Side-chain changes in a minibinder against a type II haloacid dehalogenase

A lone phenylalanine stands out at this binding site, on a helix that also carries acidic residues and threonines, close to a pair of consecutive prolines. The target is a type II haloacid dehalogenase from the Bacteroidota/Chlorobiota group, and the binder is an 81-residue miniprotein that meets it with two helices. All structures and outcomes here were computed, with no measured affinities behind them.

Target sequence: MSLTPDDYDVLAFDCYGTLVDWADGISTALRPILRAHDVELDDEALFRHYGEFERDVESGSYVKYKEVLGRVLRRFGDRFGFTPTNVETERFVGSVRNWPLFPDTNASLRRLSASFRLAVISNVDDDLFHDTARHLSVDFDDVITSERVRAYKPALDPFETAFTRLGVPPNRLLHVAQSVYHDVNPAGRLGIDCVRVRRYDDRFDPPAPQTDPVHTVPDLTTLADGLLD

Starting binder: GPLTPEERARLQRKLARTDARWEELWGEMVELNKQVLRATAAARTAGQKAEYKKVKRQYYAVWLNVVATQKKVMAVKQRLW

Each mutant was made from the best design so far and compared with it. Residues numbered up to 81 below are the binder's, and higher numbers are the target's.

The first mutant was Trp22Met, in helix 1, where the tryptophan lay against target Glu160. Predicted binding was stronger, and the change was kept. Methionine still touched Glu160, while binder Trp26 traded a hydrogen bond to the Leu190 backbone for one to Glu160. The slimmer side chain may have let its neighbor settle differently.

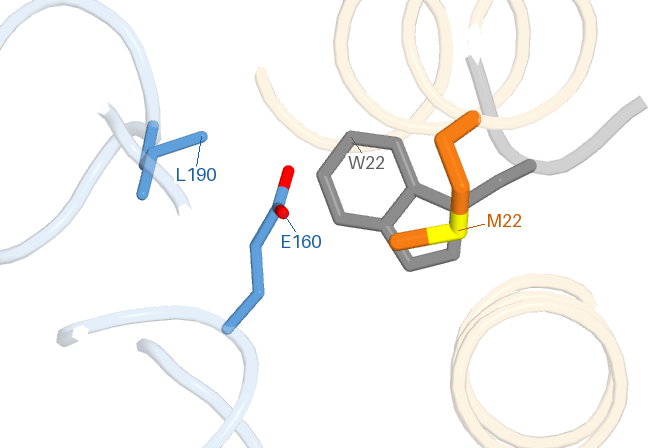
Trp22Met near Glu160 and Leu190, with the old side chain gray, the new one orange and target residues blue. In every panel, a dashed line is a polar contact in that particular model; the discussion ignores those that don't recur across predictions.

Gln70Asn shortened a helix 2 side chain that rested on target Glu160 and Thr164. The calculation disfavored it. Asparagine kept the Glu160 contact and hydrogen-bonded to Thr164, but the binder shifted, perhaps to make up for the shorter reach.

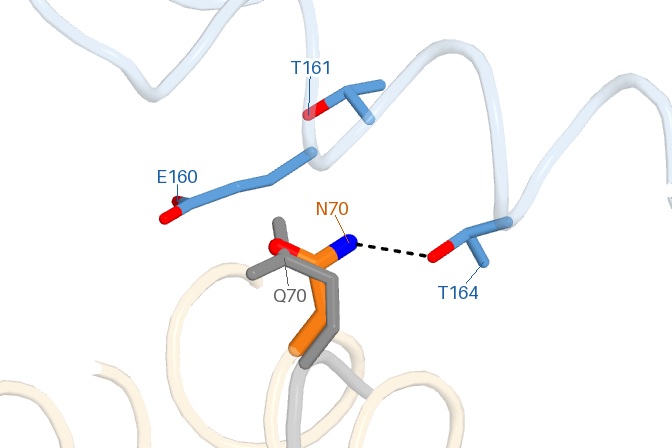
Gln70Asn with target Glu160, Thr161 and Thr164.

Trp81Leu changed the binder's terminal loop residue, which covered target Val149 and Arg150. Predicted binding was much weaker, and the binder could not be placed reliably. A broad indole ring can probably span a valine and an arginine in a way that leucine cannot.

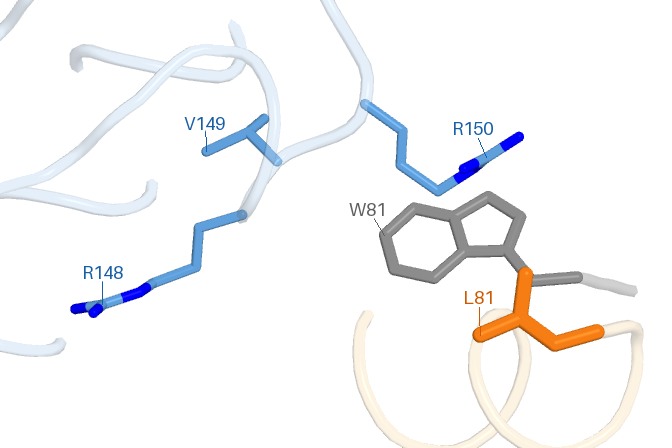
Trp81Leu with target Arg148, Val149 and Arg150.

Trp63Tyr replaced a helix 2 ring nestled against target Phe163, Val168, Pro169 and Pro170. This mutant was strongly disfavored by the calculation. No dependable model of the complex emerged, suggesting that this version of the binder relied on the larger ring.

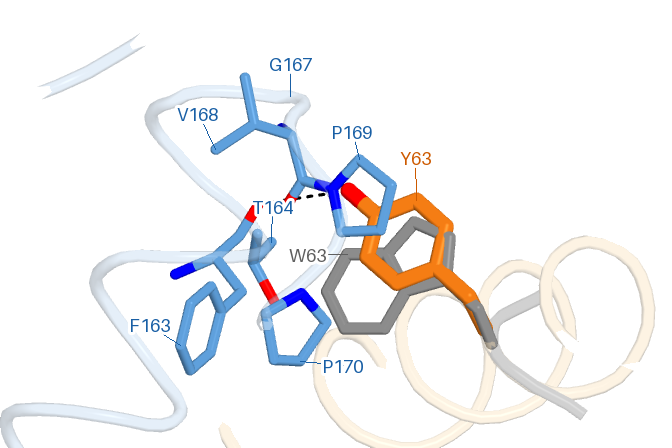
Trp63Tyr with target Phe163, Thr164 and Gly167 through Pro170.

Gln70Phe put an aromatic ring where glutamine met target Glu160 and Thr164. The calculation favored it, and it was carried forward with Met22. Phenylalanine lay on Glu160 and Thr161, where its flat face probably covered the nonpolar portions of these polar side chains.

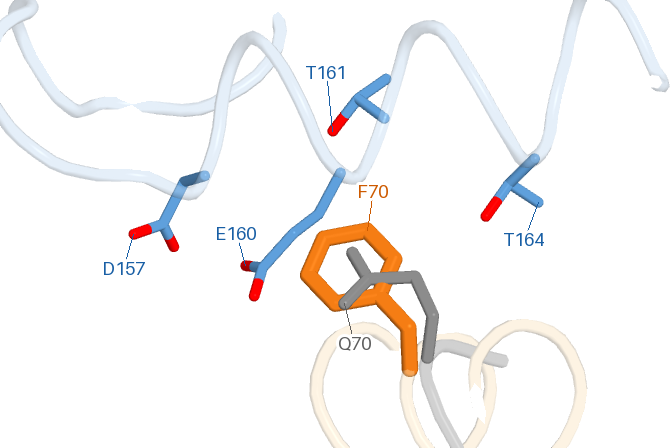
Gln70Phe with target Asp157, Glu160, Thr161 and Thr164.

Next came Trp63Phe, at a tryptophan that now contacted target Gly167 through Pro170. Predicted binding fell sharply. Phenylalanine touched the same stretch plus Phe163, and binder Asn33 gained a hydrogen bond to Asn171, so the contacts do not explain the loss.

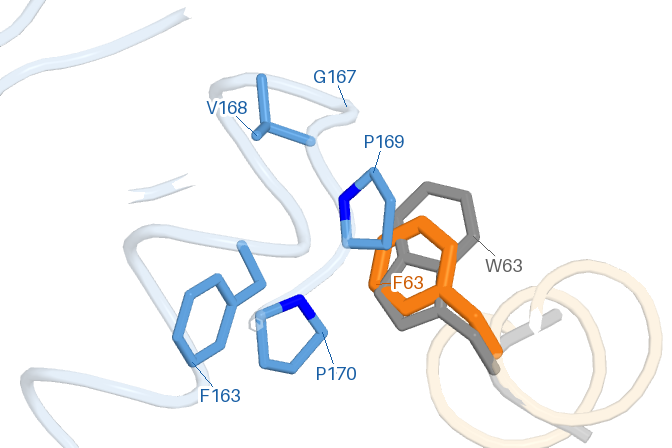
Trp63Phe with target Phe163 and Gly167 through Pro170.

Phe70His swapped the ring lying on target Glu160 and Thr161 for a polar one. Predicted binding was about the same, and Phe70 stayed. Histidine kept those contacts, reached Thr164 and hydrogen-bonded to both threonines. Either ring seems to fit, with the new bonds perhaps only repaying the cost of stripping water from histidine.

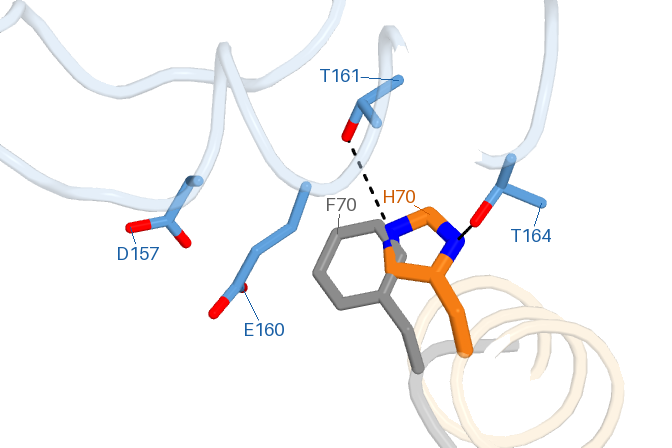
Phe70His with target Asp157, Glu160, Thr161 and Thr164.

Lys77Ser changed the helix 2 lysine that formed a salt bridge with target Asp157. The calculation disfavored it heavily and gave no trustworthy binding arrangement. Serine has neither the charge nor the reach of lysine, so the ion pair probably helped anchor this end of the helix.

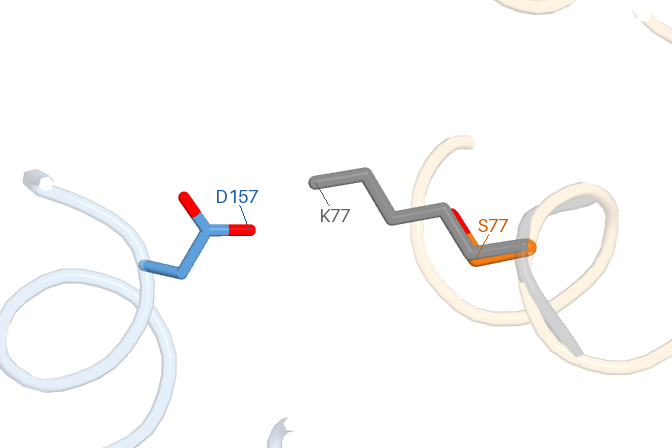
Lys77Ser laid onto the earlier design's pose, with target Asp157.

Leu37Lys placed a charge in helix 1, where leucine had no consistent contact with the target. Predicted binding became stronger, and Lys37 joined the best design so far. It formed a salt bridge with Asp193 in a target loop, apparently extending the interface to an acid that leucine could not use.

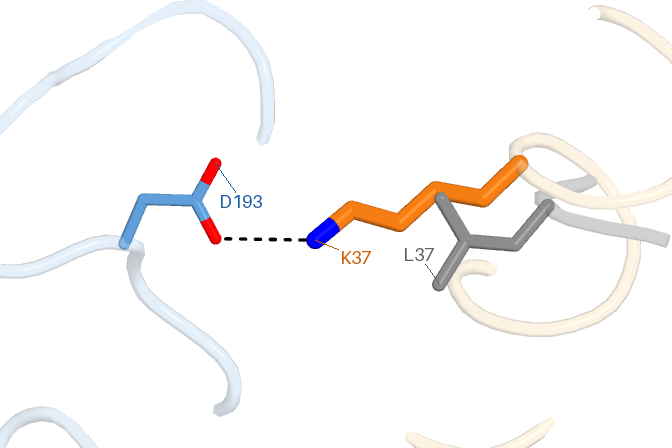
Leu37Lys with target Asp193.

Tyr60Pro replaced a helix 2 tyrosine that leaned on target Pro169. The result was far weaker predicted binding. Proline made no lasting target contact, although binder Tyr59 picked up Pro169. Lacking a backbone amide hydrogen, proline may also have strained the helix, so the missing ring need not be the whole cause.

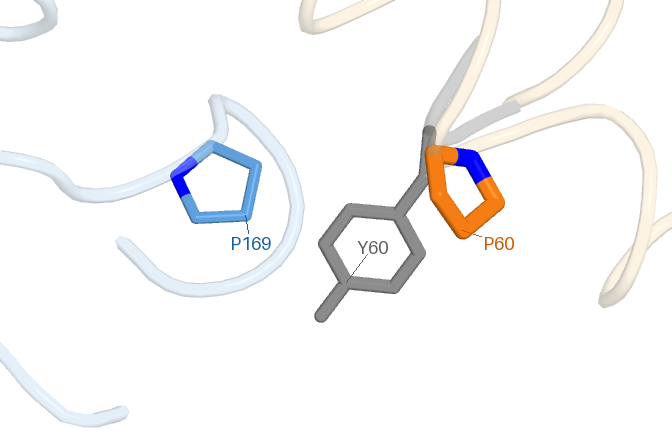
Tyr60Pro with target Pro169.

Trp63Tyr was tried again with Phe70 and Lys37 present, the tryptophan still sitting on target Gly167 through Pro170. It was disfavored by the calculation. Tyrosine touched Val168 through Pro170 and hydrogen-bonded to the backbones of Phe163 and Val168, which apparently did not make up for the smaller ring.

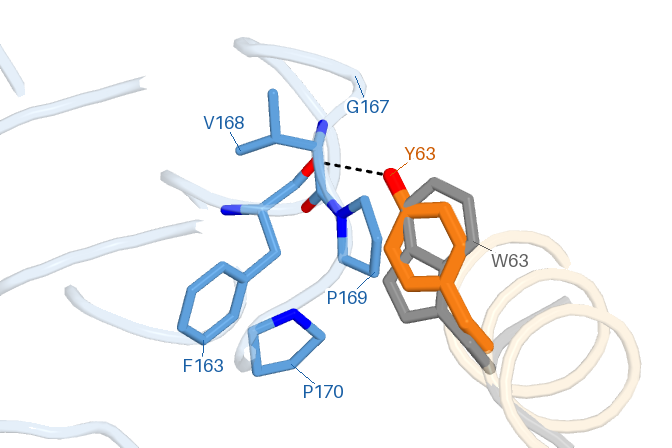
Trp63Tyr with target Phe163 and Gly167 through Pro170.

Tyr59Leu altered a helix 2 residue that contacted target Pro170 and Asn171 and hydrogen-bonded to the Asn171 backbone. Predicted binding was much weaker. Leucine only grazed Asn171, probably because it is too short, and it has no hydroxyl to offer the backbone.

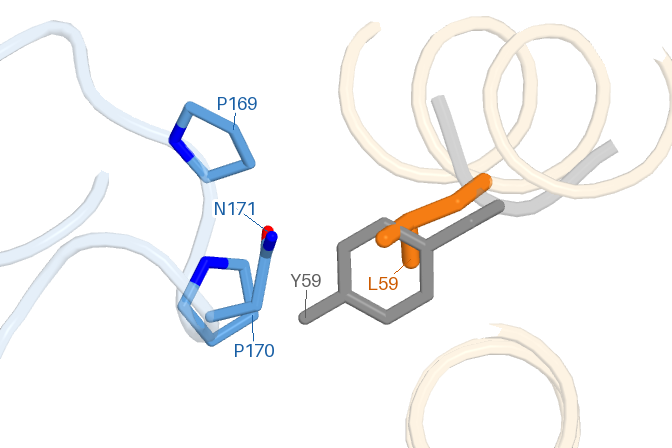
Tyr59Leu with target Pro169, Pro170 and Asn171.

Tyr59Met put a flexible chain in place of the same tyrosine on target Pro170 and Asn171. The calculation disfavored it by a wide margin. Methionine reached Pro169 and Asn171 but made no backbone hydrogen bond, which suggests that nonpolar contact alone was not enough.

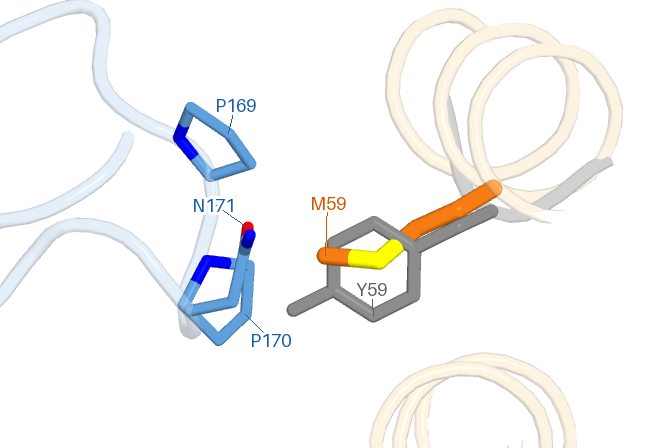
Tyr59Met with target Pro169, Pro170 and Asn171.

Trp26Ile replaced a helix 1 tryptophan that touched target Glu160, Phe163, Pro170 and Leu190 and hydrogen-bonded to Glu160. It was favored by the calculation and kept. Isoleucine touched only Leu190, but binder Val66 now met Phe163, Tyr59 met Pro169, and Asn33 hydrogen-bonded to Asn171. Removing bulk may have let the surrounding residues seat more closely.

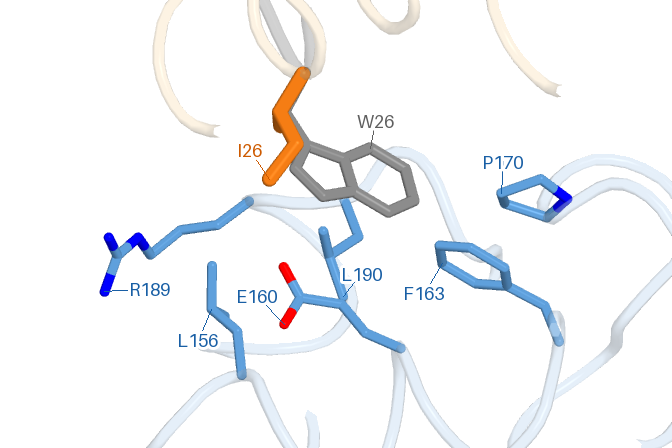
Trp26Ile with target residues including Glu160, Phe163, Pro170 and Leu190.

Tyr59Gln introduced an amide where tyrosine now lay on target Pro169 and Asn171 and bonded to the latter's backbone. Predicted binding weakened greatly. Glutamine hydrogen-bonded to Asn171 but lost the packing, and binder Asn33, Tyr60 and Val67 lost contacts too. Taken with leucine and methionine, this suggests that the position needs ring and hydroxyl together.

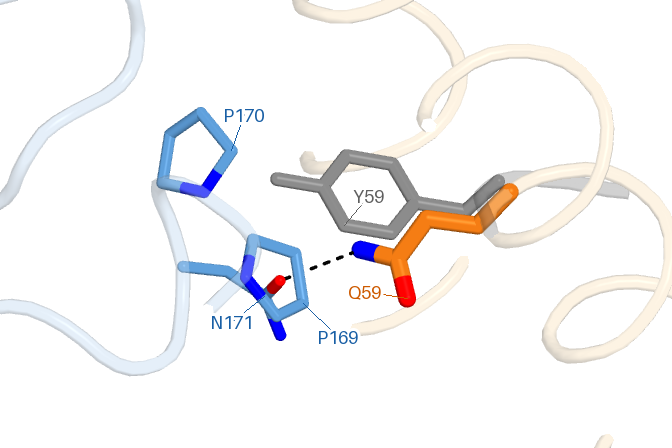
Tyr59Gln with target Pro169, Pro170 and Asn171.

Trp63Tyr was then made in the Ile26 design, where tryptophan contacted target Phe163 and Gly167 through Pro170. Predicted binding was essentially unchanged, and Trp63 was retained. Tyrosine kept those contacts except Gly167 and hydrogen-bonded to the Val168 backbone. Only Trp26Ile separated this mutant from the previous Tyr63 version, so that change seems to have eased the dependence on a large ring.

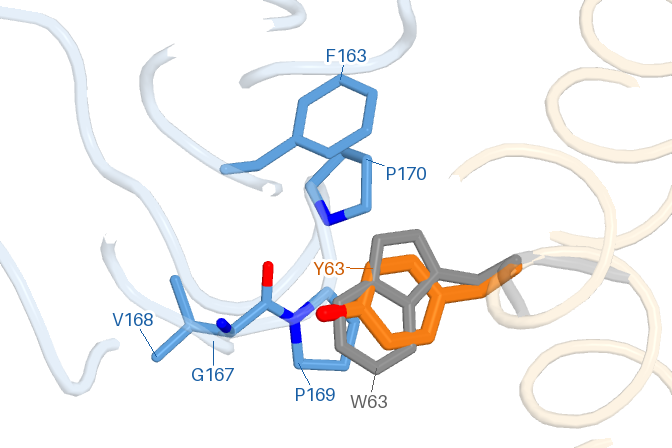
Trp63Tyr with target Phe163 and Gly167 through Pro170.

Trp63Phe put a plain phenyl ring in place of that tryptophan on the same target patch. The calculation had no real preference, so Trp63 again stayed. Phenylalanine covered Phe163 and Val168 through Pro170, implying that tyrosine's hydroxyl had added little.

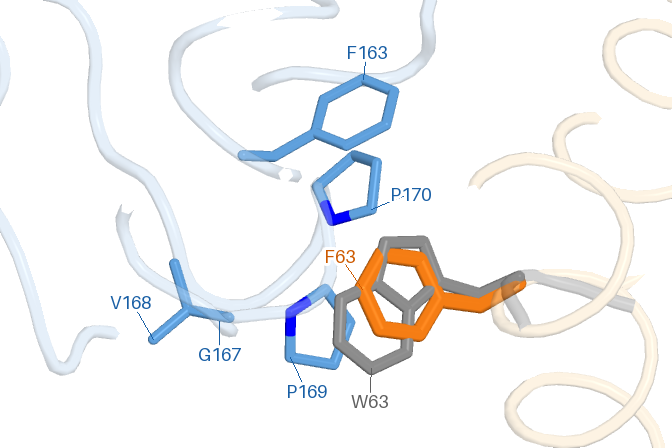
Trp63Phe with target Phe163 and Gly167 through Pro170.

Val36Met lengthened a helix 1 residue that only brushed target Asn171. Predicted binding stayed about level, and the change was not kept. Methionine made similarly marginal contact, probably because the position lies at the rim of the interface.

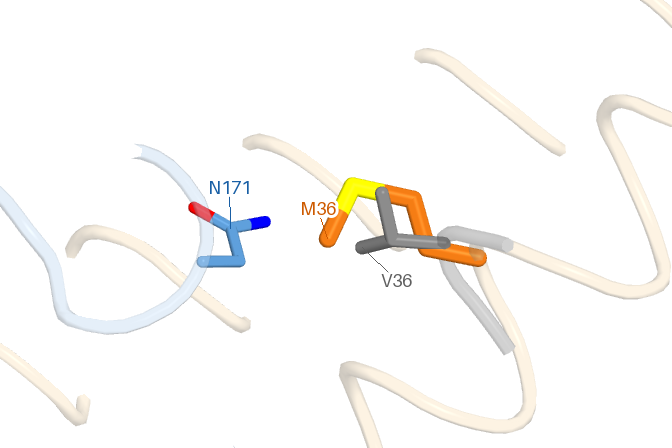
Val36Met with target Asn171.

The best design overall was Trp22Met + Trp26Ile + Leu37Lys + Gln70Phe. Its predicted binding was far stronger than that of the starting binder, and its interface was modelled with confidence.

Final binder: GPLTPEERARLQRKLARTDARMEELIGEMVELNKQVKRATAAARTAGQKAEYKKVKRQYYAVWLNVVATFKKVMAVKQRLW

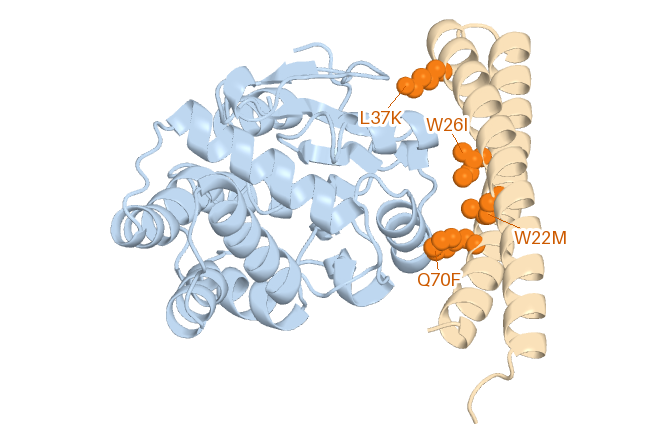
The whole final complex, with the target pale blue, the binder pale orange and side chains that differ from the start as orange spheres.

Against this target, the predictions favor aromatic residues from binder helix 2 over the patch running from Phe163 to Asn171. Position 59 needs tyrosine, whose ring packs there while its hydroxyl reaches the Asn171 backbone, and Tyr60 adds contact with Pro169. Tryptophan is the safest choice at 63, since smaller rings matched it only once Ile26 was present. Position 70 suits a ring, either phenylalanine or histidine, over Glu160 and Thr161.

On helix 1, the predictions favor moderately sized nonpolar side chains, Met22 and Ile26, over tryptophans. Toward the edges they favor lysines at 37 and 77, paired with target Asp193 and Asp157, and Trp81 across Val149 and Arg150. The changes they argue against are proline at 60, a short amide at 70, a short neutral residue at 77, and nonaromatic replacements at 59 or 81.